The target, a PadR family transcriptional regulator: MIDDQLKKGSTHTLILAVLETAPLHGYAIAREIESRSKDALKMNEGSLYPALRSLEREGFIVGTWETQESGPARRVYTLTESGHGELAEKRARWQSFSEAVNGVLGDPFPGGRNNVPQPA

The starting binder, an antibody Fv: VH: EVQLVESGGGLVQPGGSLRLSCAASGFTFKYATMNWVRQAPGKGLEWVGEIQKKLLGYTTHYAESVKGRFTISRDDSKNSLYLQMNSLKTEDTAVYYCARLVKYPPRRSGSPDNKAPWGQGTTVTVSS VL: DIVMTQTPLSLSVTPGQPASISCKSSQSLLRSNGRTALNWVLQKPGQSPQRLIYEVSNRDSGVPDRFSGSGSGTDFTLKISRVEAEDVGVYYCMQNLEYATFGQGTKLEIK

The predicted pose of the binder on its target:
């Protein structure tokens, strides 16, 4: 299981990433994160909804109310223009960080081969 | 160097049609909601309509004064916004601006994502 | 439609003196995220409009600090602490809660 401190440090990025492909309500965001991580990252309401509120206050996402055929209205989120930019920046920072860590953790047999880290 | 450049204005008879274009550069056009705003001679600014990004289905909204006569479209591969104007009336005579009216600015000031450019405008004259 | 009402519609000011423009909206411009969708736009003579202030009080890049915006809900004010010759033009308030509407404009002239 992923440590809670690592998950908290990436929650905003994960939300932005799943919203890049479609507008989603909160439950669908959590389900998409779980699906893409092969259930390694579980999102609970206590961490998900505060992050959604924070991203909306920063102007990176916007929520609108949509009615359903059954059940209460859902708040559907989408990236704003700046949300797309923030995701690109966070993606780049993660890539740089993961390359640095993999460079230390990798098996560096320096027999003339480049050790190219995998993207995160 | 965020820029918007309108073209396609001219003189047209009442009942005629005209198509305006707006070329965008210096920002990620495909993520922006784009707007048309017009200004009749000696008058104030009047919002004409908007078109949302592809992710939101290219949904359009129009001012009541133009609904049913004007159609906004976009081509994200060409960074271009269009306004098709049909059944033109003399009261449609105006300078037409394309604009990025940022609805959800980030908290950070000075971000490229918060620039709200207007074009130089293109003049449409509808008279007999 | 959200109606934006500006007062005054015309303003003649001696250089170096303050100016104040009022804008009232027919309904609250407060979003559910706590931000207010009120902007000020300036059109100088012979030029295209340009955004001056966004979200009530945030100056755009390059806007002098003699410009300040204030207000909340439905009542907003643009102030110029010391008017200069370059400030002439027409000032519009604009709301974009969902889609944009503009006030009538306030023409600022130098006495």

The site is rich in glutamate. Target helices present Glu56 and Glu58 in one stretch and Glu81, Ser82, His84 and Glu86 in another, while strands and loops contribute Arg75 and the less polar Ala22, Phe60, Val62, Thr78 and Leu79. Numbering runs sequentially along each chain. All structures here are modeled, and all binding outcomes are predicted from them rather than measured.

The first candidate combines heavy-chain Tyr31 to Val and Arg100 to Lys, and the pair is predicted to be inconsequential for binding. Valine still meets target His84 and adds Glu81, and lysine preserves the salt bridge to that glutamate. Heavy-chain Leu56 loses target Thr78. The starting design stays.

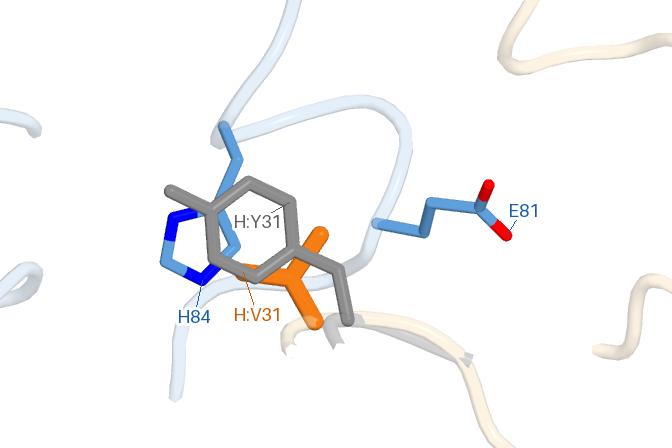
Heavy-chain Tyr31 to Val beside target Glu81 and His84, with the old side chain gray, the new one orange and target residues blue. The close-ups each come from a single predicted structure, whose polar contacts are dashed; some don't hold up in repeat predictions, and the text doesn't count them.

Heavy-chain Tyr31 to Leu with Arg108 to Ser is likely a large setback. Tyrosine lay against target His84 and arginine paired with target Glu86. The candidate cannot be placed reliably, so blaming the lost charge pair is only an inference.

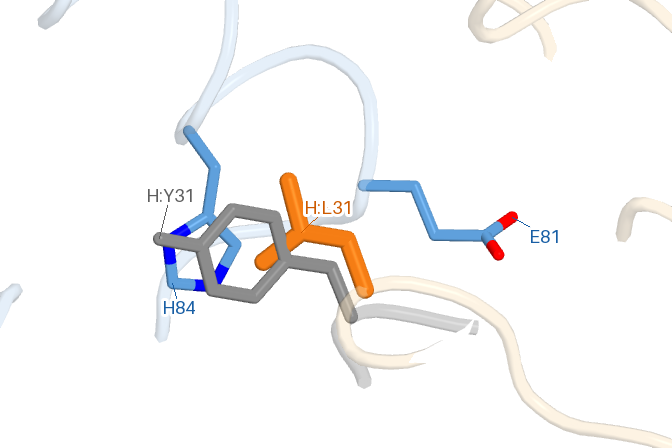
Heavy-chain Tyr31 to Leu, laid onto the earlier pose, with target Glu81 and His84.

With heavy-chain Val102 to Met, the antibody should bind about as avidly as the starting design, which is retained. Either side chain merely grazes target Glu81. A backbone hydrogen bond between heavy-chain Arg107 and target Glu58 disappears at no evident cost.

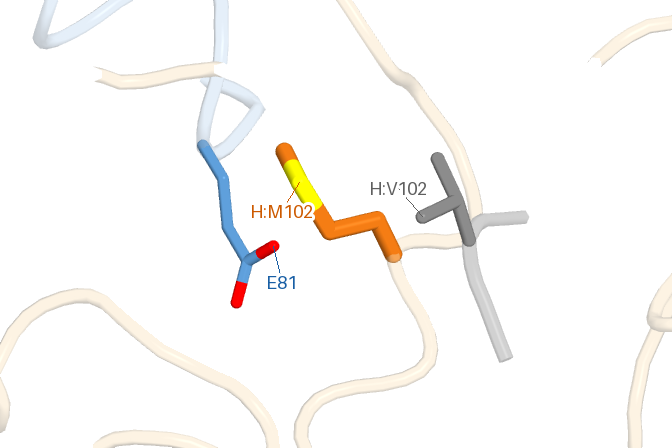
Heavy-chain Val102 to Met near target Glu81.

For predicted binding, heavy-chain Lys53 to Tyr is beneficial, and it is carried forward. Tyrosine keeps the hydrogen bond to the target's Leu79 backbone and trades the one to His84 for contact with Thr80 and Glu81. Heavy-chain Thr33 gains a hydrogen bond to target Glu81, and heavy-chain Leu55 exchanges target Pro23 for Thr78 and Leu79. The ring plausibly helps by covering more surface while still offering a donor.

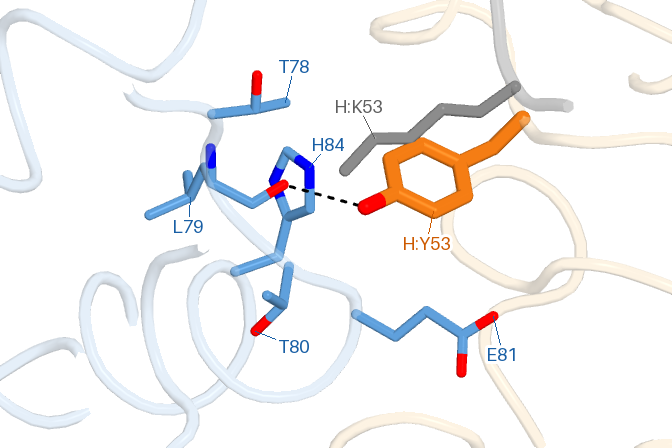
Heavy-chain Lys53 to Tyr among target Leu79, Thr80, Glu81 and His84.

Heavy-chain Tyr53 to Phe, Leu55 to Ser, Tyr58 to Gly and Asp113 to Asn are together likely a wash, and are not kept. Lacking a hydroxyl, phenylalanine loses the bond to target Leu79 but rests against Thr80, Glu81 and His84. Serine replaces leucine's packing with a hydrogen bond to target His84, so gains may offset losses. Heavy-chain position 58 has no lasting contact either way, and asparagine still meets target Ser82.

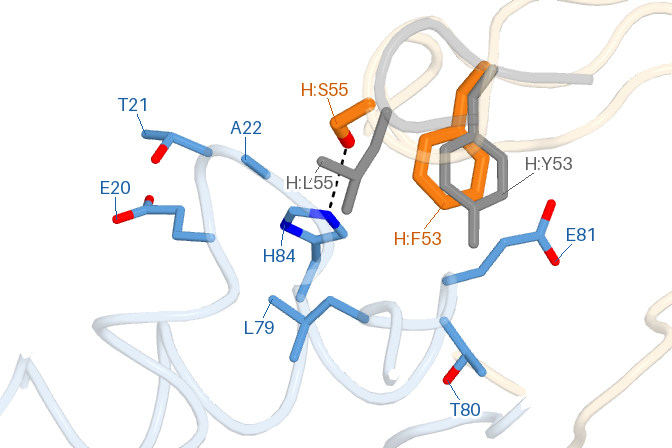
Heavy-chain Leu55 to Ser and Tyr53 to Phe, with target Ala22, Leu79, Thr80 and His84.

The candidate bearing light-chain Arg35 to Gly should bind about as well as the best design so far, which stands. Hydrogen bonds to the backbone of target Arg57 and Glu58 vanish, perhaps compensated by a new salt bridge from heavy-chain Arg108 to that glutamate.

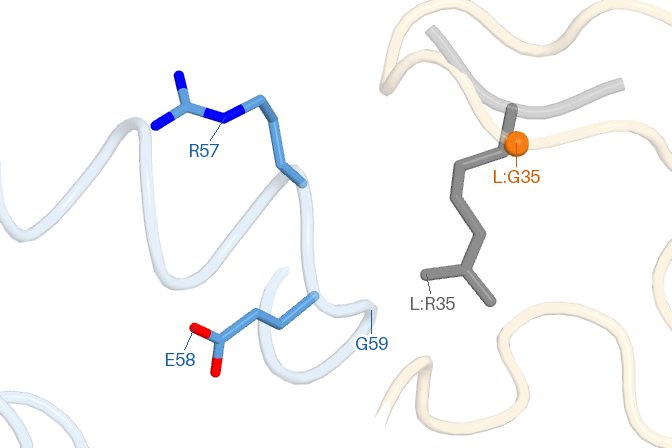
Light-chain Arg35 to Gly beside target Arg57, Glu58 and Gly59.

Heavy-chain Leu55 to Tyr with Arg100 to Thr is very harmful to predicted binding. No dependable complex emerges. Tyrosine may be too bulky for leucine's place among target Thr21, Ala22, Thr78 and Leu79, and threonine cannot form a salt bridge with target Glu81, but the effects cannot be separated.

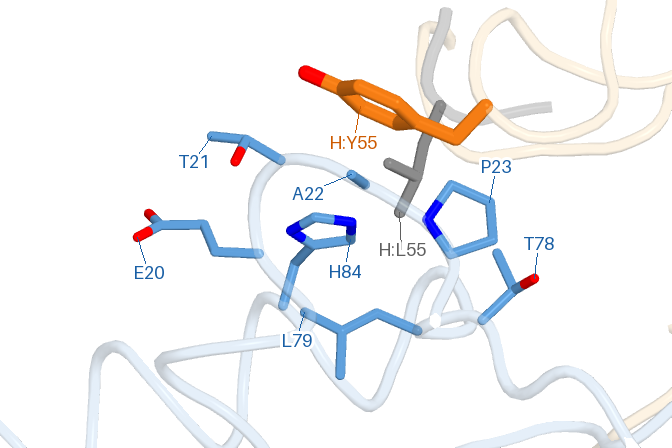
Heavy-chain Leu55 to Tyr with target Thr21, Ala22, Thr78 and Leu79.

Heavy-chain Arg100 to His with Ser111 to Arg is likely an improvement, and both are adopted. Where serine had no stable partner, arginine lies against target Phe60, donates a hydrogen bond to the Ser82 backbone and pairs with Glu86. Histidine holds target Glu81 by a hydrogen bond and packing instead of a salt bridge, while heavy-chain Thr33 and Tyr53 let go of it. Arginine's reach and charge suit this acidic helix, though neither mutation is tested alone.

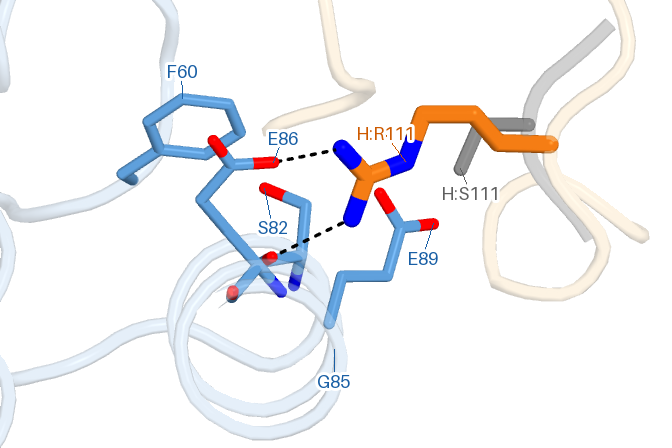
Heavy-chain Ser111 to Arg with target Phe60, Ser82 and Glu86.

With heavy-chain Leu55 to Val, binding should be weaker than in the best design so far. Valine keeps target Thr21 and Ala22 but touches Pro23 instead of Thr78, suggesting that it is too short to span loop and strand.

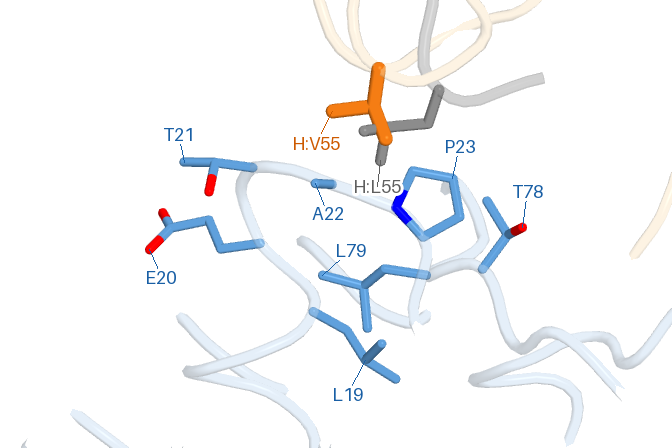
Heavy-chain Leu55 to Val among target Thr21, Ala22, Pro23 and Thr78.

Heavy-chain Tyr53 to Arg, Leu55 to Tyr, Arg107 to Glu and Arg111 to Asn are together predicted to be severely harmful. The binding geometry is uncertain, leaving several suspects. The charge pair with target Glu86 is forfeited, an acid replaces the arginine beside target Glu58, a ring is removed near target Leu79, and another may crowd target Thr21 and Ala22.

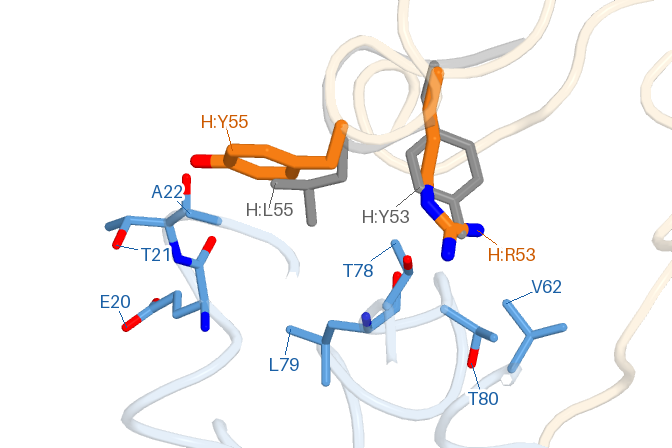
Heavy-chain Leu55 to Tyr and Tyr53 to Arg, laid onto the earlier pose, with target Thr21, Ala22, Thr78 and Leu79.

Light-chain Asn33 to Asp is likely a setback. The amide hydrogen-bonded to the backbone of target Glu56, whereas the similarly shaped carboxylate cannot donate and probably repels that glutamate. Light-chain Arg35 also loses its bonds to the target backbone, and heavy-chain Arg108 loses a salt bridge to target Glu89.

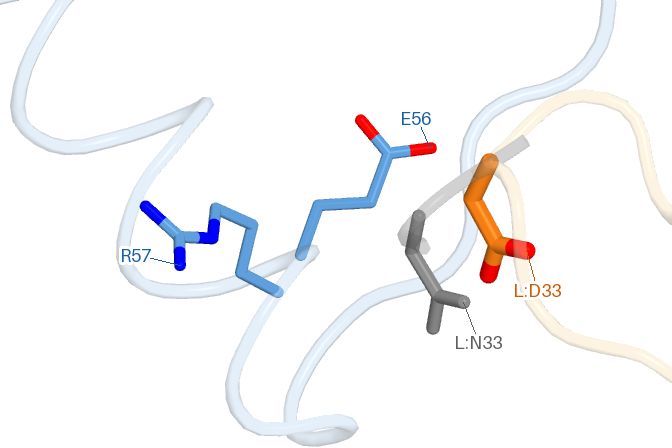
Light-chain Asn33 to Asp beside target Glu56 and Arg57.

Heavy-chain Tyr31 to Arg should leave binding about level with the best design so far, and tyrosine stays. Arginine reproduces its hydrogen bonds to the target's Glu20 backbone and His84, and its packing against Glu81 and His84, which may explain the tolerance.

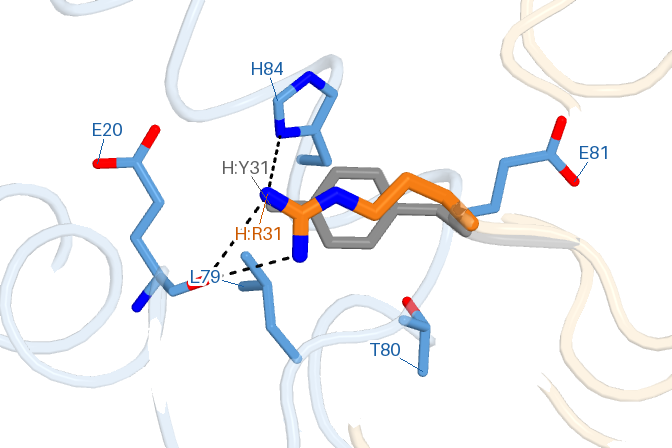
Heavy-chain Tyr31 to Arg with target Glu20, Glu81 and His84.

For modeled binding, heavy-chain Tyr53 to Ala with Arg107 to Ile is very harmful. Alanine loses the bond to target Leu79 and finds no replacement. Isoleucine removes a positive charge near target Arg57, contacts it and Glu58, and makes a backbone hydrogen bond to the latter. That exchange looks benign, making the truncated tyrosine the likelier cause.

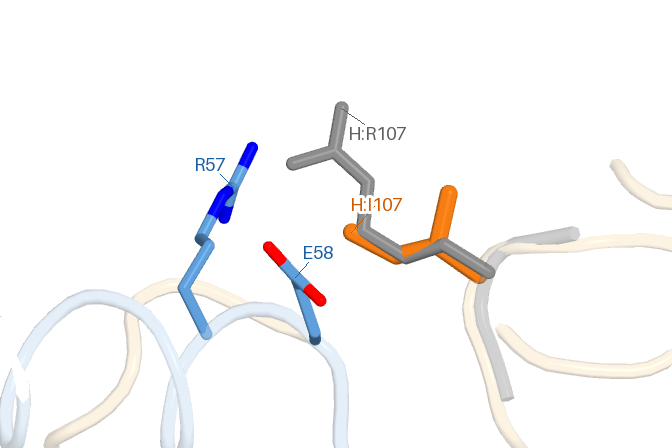
Heavy-chain Arg107 to Ile beside target Arg57 and Glu58.

Heavy-chain Val102 to Ile and Tyr104 to Trp, with light-chain Ser32 to Glu and Asn33 to Tyr, are likely an improvement, and all are carried forward. Light-chain Glu32 forms a salt bridge with target Arg75, which serine only brushed, despite lying near target Glu56. Light-chain Tyr33 spreads beyond asparagine's footprint to cover target Arg53, Glu56 and Arg57, hydrogen-bonding to the glutamate. Tryptophan covers target Val62 and Thr80 as tyrosine did, though a backbone bond to target Ser82 goes, and isoleucine, like valine, makes no steady contact. The new contacts point to the light chain, but no mutation is isolated.

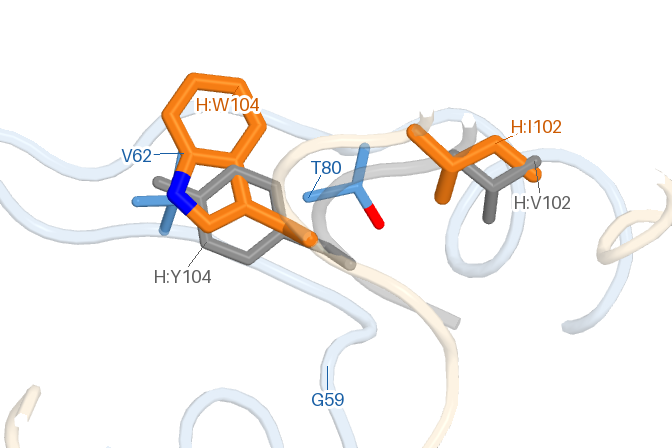
Heavy-chain Tyr104 to Trp and Val102 to Ile, with target Gly59, Val62 and Thr80.

The candidate with heavy-chain Phe27 to Tyr, Tyr31 to Glu, Pro105 to Ser and Pro106 to Leu should bind far less avidly than the best design so far. Its placement is unresolved. Glutamate may be repelled where tyrosine met target Leu79, Glu81 and His84, and replacing the prolines may loosen the loop that touches target Ser82. The phenylalanine had only skimmed target Glu81.

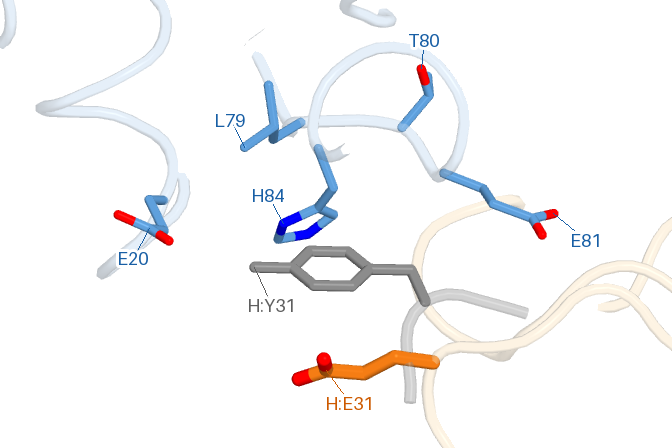
Heavy-chain Tyr31 to Glu with target Glu20, Leu79, Glu81 and His84.

Heavy-chain Tyr53 to Lys, Trp104 to Tyr, Arg111 to Ser and Asp113 to Leu are collectively harmful to predicted binding. Lysine still bonds to target Leu79 and tyrosine still covers target Val62 and Thr80, but serine abandons target Phe60, Ser82 and Glu86. Leucine keeps target Ser82 but not Glu81, and heavy-chain Arg108 also releases target Glu86. Undoing earlier gains probably accounts for the decline.

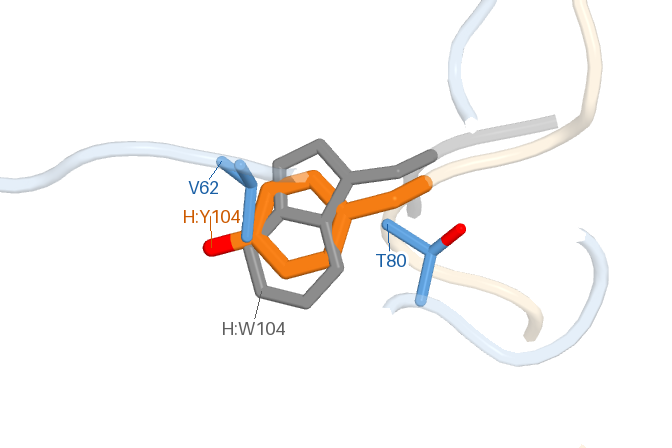
Heavy-chain Trp104 to Tyr beside target Val62 and Thr80.

Heavy-chain Trp104 to Asn with Asp113 to Thr is likely a setback. The small, polar asparagine keeps target Thr80 but loses Val62, whereas threonine retains aspartate's contacts with target Glu81 and Ser82. Heavy-chain Arg108 loses target Glu86, and heavy-chain Arg111 loses target Phe60 and Ser82, suggesting that either mutation may unsettle the wider loop.

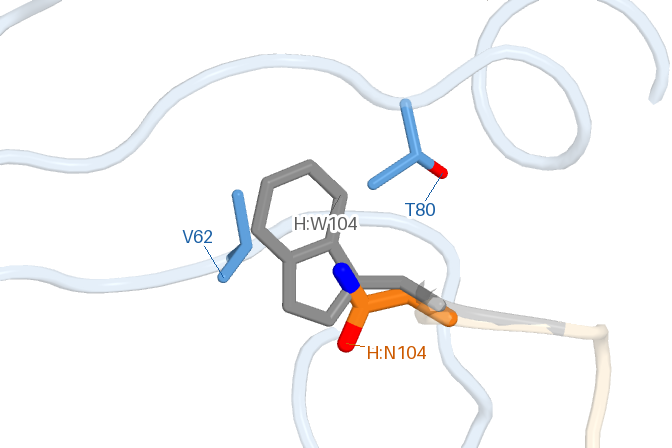
Heavy-chain Trp104 to Asn beside target Val62 and Thr80.

The best design overall carries heavy-chain Tyr53, His100, Ile102, Trp104 and Arg111 with light-chain Glu32 and Tyr33, and is predicted to bind far better than the start: VH: EVQLVESGGGLVQPGGSLRLSCAASGFTFKYATMNWVRQAPGKGLEWVGEIQYKLLGYTTHYAESVKGRFTISRDDSKNSLYLQMNSLKTEDTAVYYCAHLIKWPPRRSGRPDNKAPWGQGTTVTVSS VL: DIVMTQTPLSLSVTPGQPASISCKSSQSLLREYGRTALNWVLQKPGQSPQRLIYEVSNRDSGVPDRFSGSGSGTDFTLKISRVEAEDVGVYYCMQNLEYATFGQGTKLEIK

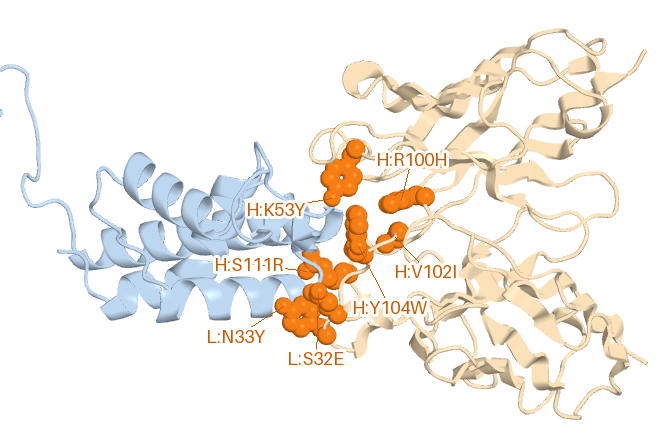
The final complex, with the target pale blue, the binder pale orange and side chains that differ from the start as orange spheres.

The predictions favor a binder that complements the target's acidic helix and covers the less polar surface beside it. In the heavy chain, that means arginines at 108 and 111 facing target Glu86, a hydrogen-bond donor at 100 for target Glu81, an aromatic ring at 53 near target Leu79, another at 104 over target Val62, and leucine at 55 reaching target Thr78. In the light chain, they favor glutamate at 32 opposite target Arg75 together with tyrosine at 33 across target Arg53, Glu56 and Arg57. Several of these preferences rest on combined mutations. Heavy-chain 102 and light-chain 35 appear tolerant, and heavy-chain 31 accepts arginine as well as tyrosine.

The predictions disfavor aspartate at light-chain 33 and valine at heavy-chain 55. On the less certain evidence of combinations, they also argue against glutamate at heavy-chain 31, alanine at 53, tyrosine at 55, a small polar residue at 104, and replacing the prolines at 105 and 106.